The surface this nanobody covers is mostly loop: an acidic patch, a long stretch rich in polar groups, and an aromatic segment near the C-terminus. It belongs to the target, 5-formyltetrahydrofolate cyclo-ligase from Roseburia. Every structure and every change in binding here is computed, not measured.

The target: MEINQRNFRKEHLAIRNAMLPGEVAEKSSAIVKRLLQSEWYKDTKEIFAYYPLGNEVDCHALFLQAWADGKRIALPRTKEENQMDFFYIDSLKQLEEGTFHVMEPVRGSEKADPLQQPVIVPGSVFGRDGSRYGYGKGYYDRFFAKYPRVRRYAVCYEHQLEETLPTDQHDIYMHDIYTEREVIQCFWGSEALLES

The starting binder: QVQLVESGGGLVRTGGSLRLSCAASGSNLNILFMKWYRQAPGLQREWIATILRSGRTFYASSVEGRFTGSRENEETVYLYLNNLEPEDTAVYYCEVRISSASRGYWGQGTQVTVSS

In silico complex, binder last:
């Protein structure tokens, strides 16, 4: 089967869907630990994140630690034309079920103004080159096209990685990818890649 | 800003060879990688190769063993097309990723036609 004809999204989602709850919890904890140890975490006052669905990386502990550290968390609400805006939450009680059964900030929550904030990014497949496949709706790609100065920090499990992904002209590359085993700096160019 | 020029396409007989080139130009380029794609009429665009700044290469299974990518310098890569078949007839595109951009830059393409 040729690589162009593979359904990377379908294959990787099947692997992720087969993960047991204990494995999700353990690997998610390791990923969150790496996020919390980053230089950007120490410097930021705000983090744009997501509420996990199914076996997505569970960043719940990130929210709790960020609030304990006096930082703000904003999560997305979907809107028409596959767009989304981010809204601050002060607790998990401030969420309601929205589109696609994804938990969203309740109506009336304070809207965040996207500038240069770190954005924690989910997806189905990631390339070590920074490429990303979402779930086919383009919400994050549209958001990043509109707000190109935000920092794009992907989270995924090691099994969601490929060396490279086919992309098109609308695909937005990630700055860094955090897994349970490593941090991949996708914008550090060939100098990092030349050191084996 | 960034401009890409693909070249080296043309008409060749089955079993023949071509060398495609992709050259990026612009100021202060920090190129992370270049990728090659192709698109035959009526078909979806197909990824065929990735050439990293280091010279490491990755290939689609449809072309592995026949196509070879190489990096001449930081701004230019080649794609050597060997043992060409009529099914390789397509417009070949180059994407370049620079560190300052969130998206890749794409060229206009170069036509490869393989006759029987």

Numbering runs sequentially along each chain, without an antibody scheme. At the start, binder K35 and R56 form salt bridges with target D129 and E163, while binder Y37, T50 and E95 hydrogen-bond along the target's T164 to Y173 loop. All swaps are in the binder, and each trial builds on the best design so far.

Q: Are S to A at position 54, R to I at 97 and S to R at 99 affinity-enhancing, reducing or neutral?

A: Strongly reducing, by prediction, with no reliable pose. In CDR3, R97 hydrogen-bonds to the backbone of target D129 and lies against Y173 and F187. Isoleucine lacks that reach and polar tip, which may matter. S54 has no steady contact, and S99 only grazes target F187.

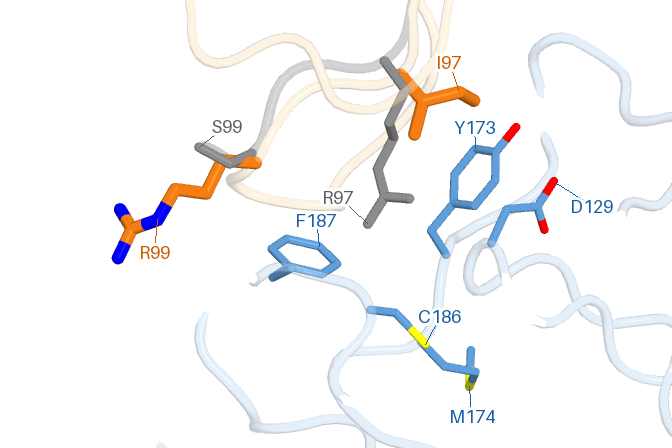
S to R at 99 and R to I at 97 on the earlier pose, near target D129, Y173 and F187, with old side chains gray, new ones orange and target residues blue. These views use one predicted model apiece and draw its polar contacts as dashes; the text goes by what most predictions agree on, which may be fewer bonds.

Q: Does the binder hold more tightly with S to F at position 99 and A to Y at 101?

A: No; predicted binding is far weaker, and no convincing pose emerges. Both small CDR3 residues just brush target F187, so there may be too little room for added rings.

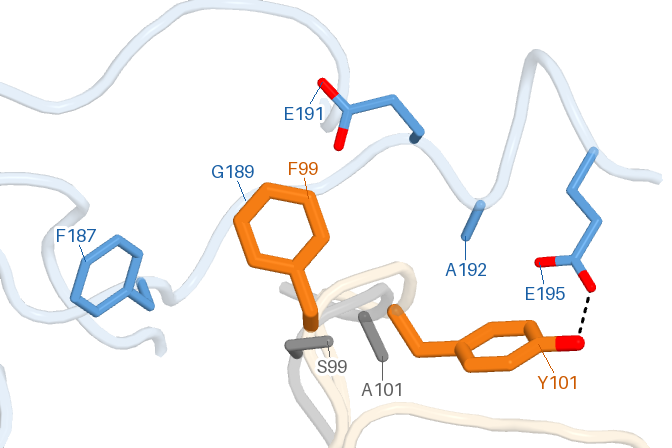
S to F at 99 and A to Y at 101, near target F187, G189 and E191.

Q: Weaker or stronger: S to N at position 54 with E to K at 95?

A: Much weaker, the prediction says, with placement uncertain. E95 accepts hydrogen bonds from target T167 and Y173. Lysine reverses the charge and cannot accept them, making it a likelier culprit than the swap at 54.

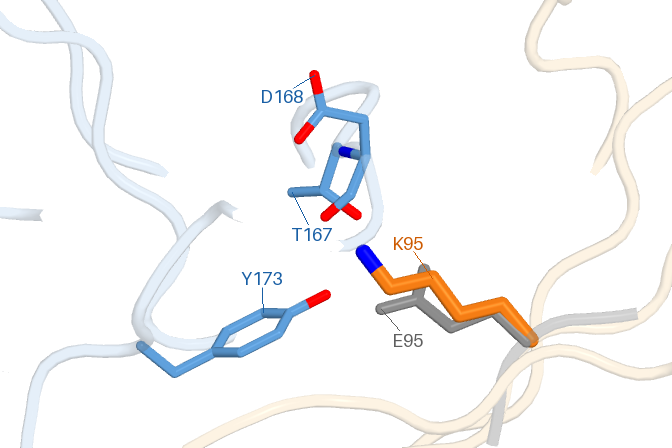
E to K at 95 on the earlier pose, near target T167, D168 and Y173.

Q: How do N to Y at position 30 and R to K at 97 affect recognition of the target?

A: Predicted recognition improves, and both swaps carry forward. In CDR1, Y30 lightly touches target W188, where asparagine had no steady contact. K97 stays against Y173 and F187 but gives up the bond to D129, and binder S102 gains a hydrogen bond to target R152. Neither swap can claim the gain alone.

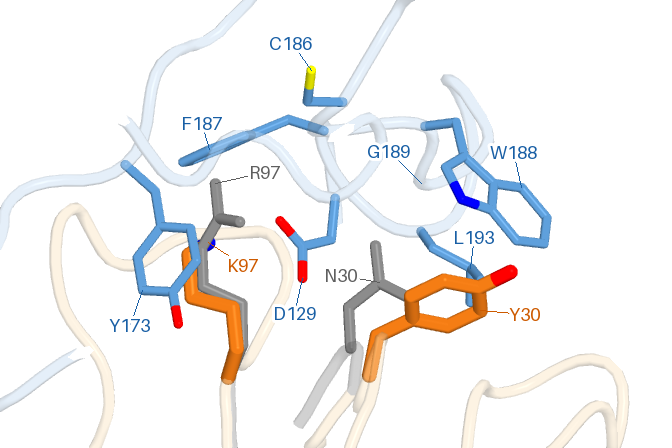
R to K at 97 and N to Y at 30, near target D129, Y173, F187 and W188.

Q: Is affinity lost or gained with L to R at position 32, R to G at 56 and F to I at 58?

A: A great deal of predicted affinity is lost, along with any dependable pose. L32 rests on target F187 and W188, and F58 on E163 and T164. Glycine removes R56's salt bridge to E163, a plausible cost, though a new charge beside the aromatics could also hurt.

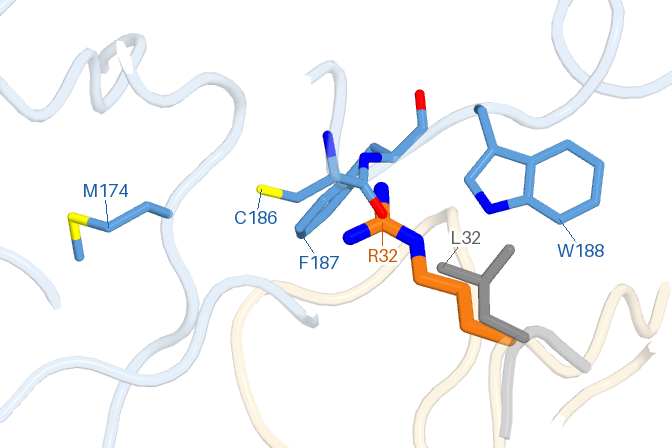
L to R at 32 on the earlier pose, near target C186, F187 and W188.

Q: Is the effect of F to L at position 33, F to H at 58 and K to F at 97 positive, negative or null?

A: Sharply negative in the model, which cannot settle on a pose. F33 and K97 both lie against target Y173, so shrinking one and stiffening the other may spoil that fit. The swap at 58, beside target E163 and T164, cannot be judged separately.

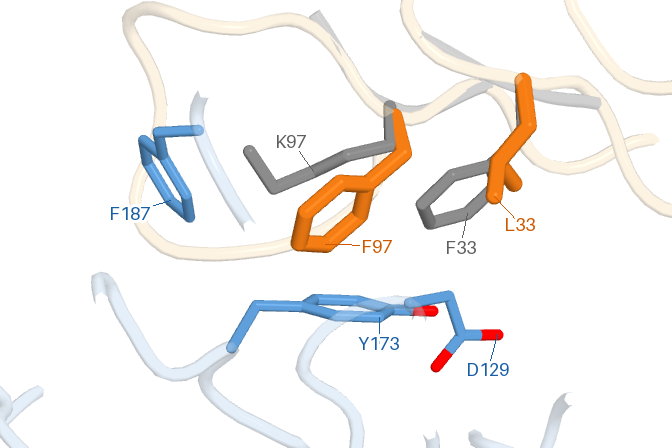
F to L at 33 and K to F at 97 on the earlier pose, near target D129, Y173 and F187.

Q: How would you categorise L to W at position 52 with Y to F at 105?

A: Affinity-enhancing, as computed, and both are kept. In CDR2, leucine has no steady contact, whereas the broad tryptophan ring reaches target D129. That added packing probably helps, even though binder K35 loses its hydrogen bond to target T164. Position 105 has no steady contact before or after, but the swaps are not tested apart.

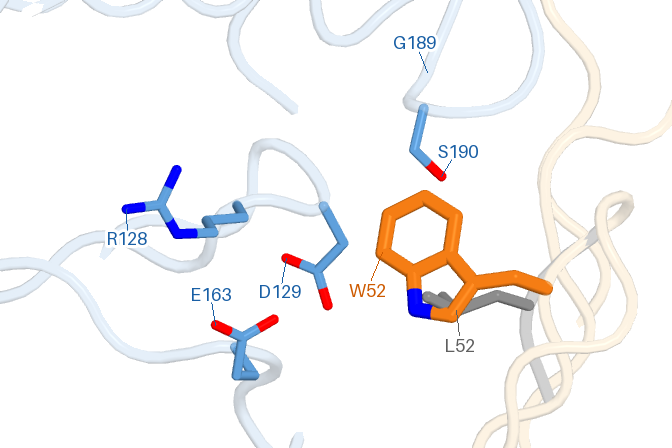
L to W at 52, near target R128, D129 and E163.

Q: Is binding tighter with F to N at position 58 and S to R at 102?

A: No; it is predicted to be far weaker, with no trustworthy pose. The swaps remove the ring lying on target E163 and the serine that hydrogen-bonds to target R152. Without a pose, we cannot see what replaces those contacts.

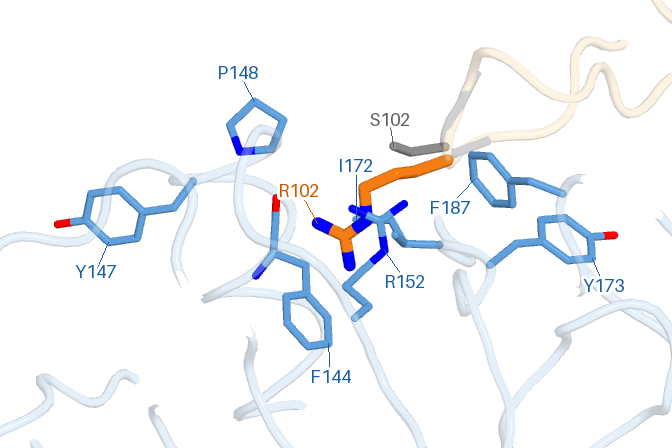
S to R at 102 on the earlier pose, near target F144, R152 and Y173.

Q: Weaker or stronger: L to H at position 32 with S to R at 102?

A: Neither; predicted binding is about the same, so the best design so far stands. H32 touches target C186 in place of F187 and W188. R102 keeps the main-chain bond to Y173 and trades R152 for packing on P148 and I172 and a hydrogen bond to the F144 backbone. Binder S54 and K97 lose contact with target E191 and F187 respectively, so gains and losses may cancel.

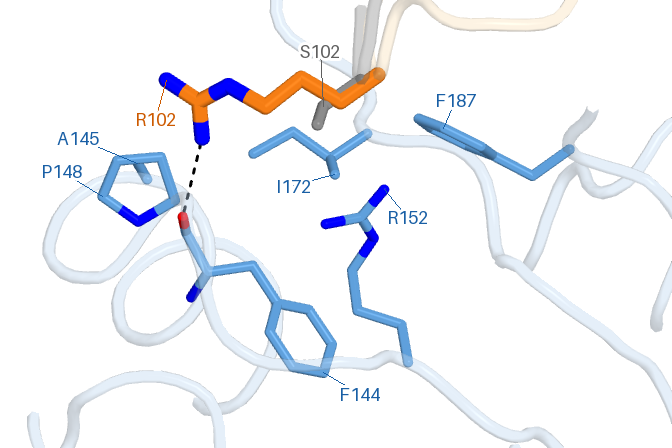
S to R at 102, near target F144, P148, R152 and I172.

Q: What happens to recognition with S to D at position 102 and G to Y at 104?

A: It is expected to suffer badly, and the pose becomes uncertain. Aspartate might seem a natural partner for serine's contact, target R152. But G104 just skims target Y173, and a ring there may crowd CDR3.

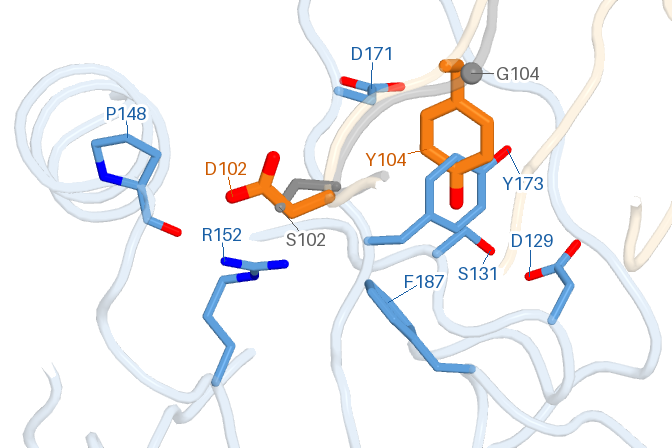
S to D at 102 and G to Y at 104 on the earlier pose, near target R152, D171 and Y173.

Q: Do R to H at position 103 and G to L at 104 lose or gain affinity?

A: They lose heavily in the prediction, leaving no secure pose. R103 lies along target I172, which the shorter histidine may not reach. Leucine again adds bulk near target Y173, and it removes glycine's backbone freedom.

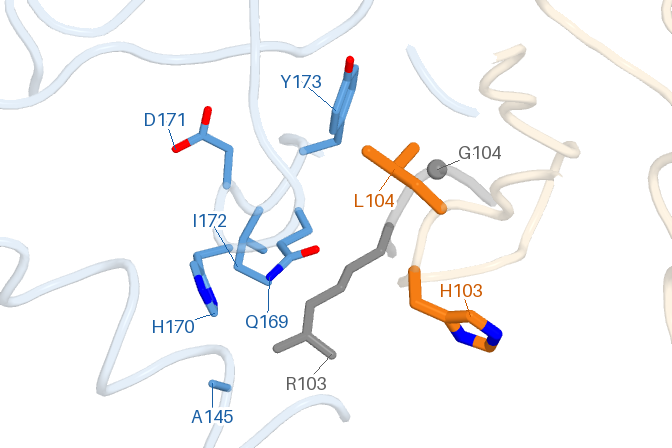
R to H at 103 and G to L at 104, near target D171, I172 and Y173.

Q: Positive, negative or null: L to H at position 32, F to N at 58 and S to R at 102?

A: Positive, by prediction, and all three carry forward. The pose shifts. H32 now meets target C186 and W188, N58 sits on T164 where phenylalanine touched E163, and R102 again reaches F144, P148 and I172 while keeping its main-chain bond to Y173. Binder Y30 settles onto target W188 and S99 hydrogen-bonds to its backbone, although S54 and K97 again let go of E191 and F187.

Compare the earlier pairs. Without H32 this set is predicted to do far worse, and without N58 it only breaks even. The value of each appears to depend on its partners.

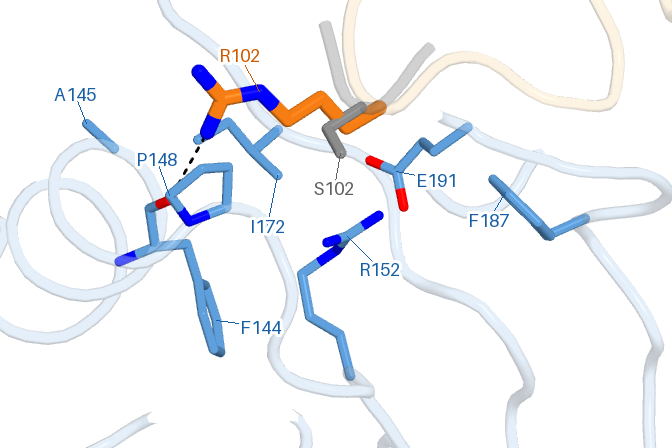
S to R at 102, near target F144, A145, P148 and I172.

Q: Are K to R at position 97, R to I at 103 and F to L at 105 enhancing, reducing or neutral?

A: Greatly reducing, as modelled, with no firm pose. K97 rests on target Y173, R103 on I172, and F105 just reaches L194. The starting design accommodates arginine at 97, so suspicion leans toward losing the long side chain at 103, though the contacts do not settle it.

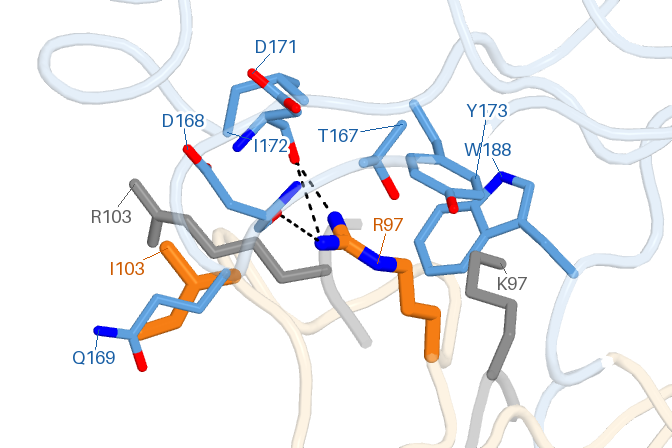
K to R at 97 and R to I at 103, near target D171, I172 and Y173.

Q: Does the binder grip more tightly with Y to F at position 30, R to G at 102 and G to L at 104?

A: No; computed binding is much weaker, and placement is unreliable. Phenylalanine keeps a ring for target W188, but glycine strips away R102's side-chain contacts with F144, P148 and I172. Position 104 also gains bulk beside target Y173.

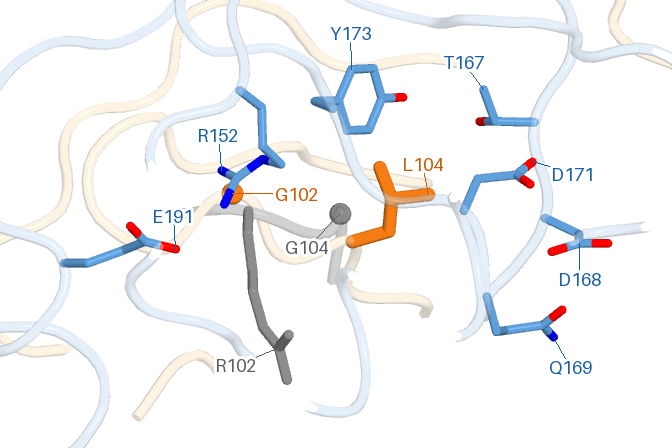
R to G at 102 and G to L at 104 on the earlier pose, near target R152, D171 and Y173.

Q: Weaker or stronger: Y to T at position 30, T to P at 50 and S to A at 99?

A: Far weaker, by prediction, without a credible pose. The swaps remove Y30's ring from target W188, T50's hydrogen bond to T164, and the S99 hydroxyl that bonds to the W188 backbone. Proline may also distort the start of CDR2. Any of these could contribute.

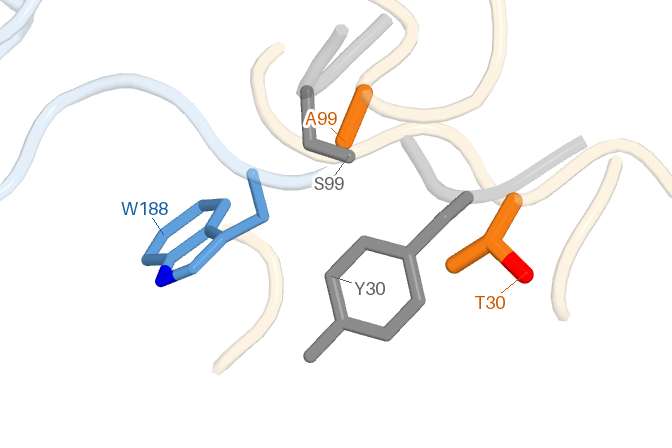
S to A at 99 and Y to T at 30 on the earlier pose, near target W188.

Q: How is recognition affected by Y to S at position 30 and G to M at 104?

A: Predicted recognition suffers severely, and no pose is dependable. Serine offers little surface to target W188, and methionine may crowd Y173. Every replacement of G104 accompanies a large predicted loss, though none is tried alone.

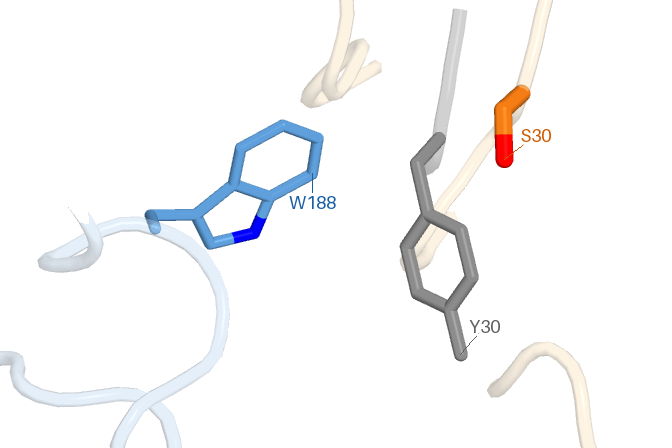
Y to S at 30, near target W188.

The best design overall carries Y30, H32, W52, N58, K97, R102 and F105. It is predicted to bind far better than the start, with a confidently modelled interface.

Its sequence: QVQLVESGGGLVRTGGSLRLSCAASGSNLYIHFMKWYRQAPGLQREWIATIWRSGRTNYASSVEGRFTGSRENEETVYLYLNNLEPEDTAVYYCEVKISSARRGFWGQGTQVTVSS

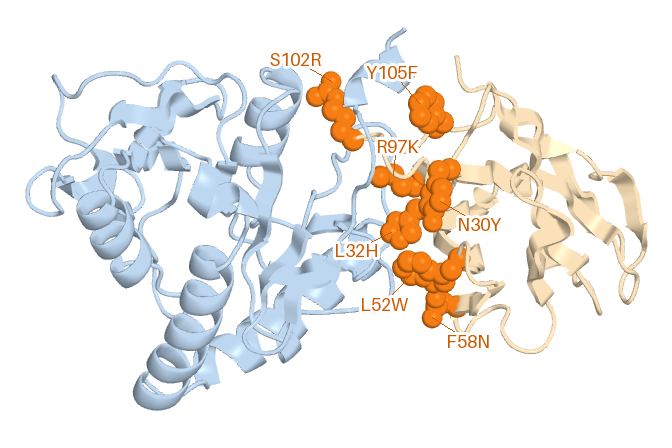
The final complex, target pale blue and binder pale orange, with side chains that differ from the start as orange spheres.

So what does this target want? The predictions favor positive charges at binder positions 35 and 56, facing target D129 and E163, and hydrogen-bonding side chains at 37, 50 and 95 for target T164, T167 and Y173. Around that core they favor aromatic packing: F33 on target Y173 and D129, W52 on D129, Y30 on W188, and framework W47 and W106 along the long loop.

In CDR3 they favor a long, flexible K97 against target Y173, a small S99 bonding to the W188 backbone, and arginines at 102 and 103 over I172, with R102 best accompanied by H32 and N58. They disfavor reversing the charge at 95, removing the R56 salt bridge, and adding bulk at 99, 101 or 104. Those warnings come from combined swaps, so each remains an inference.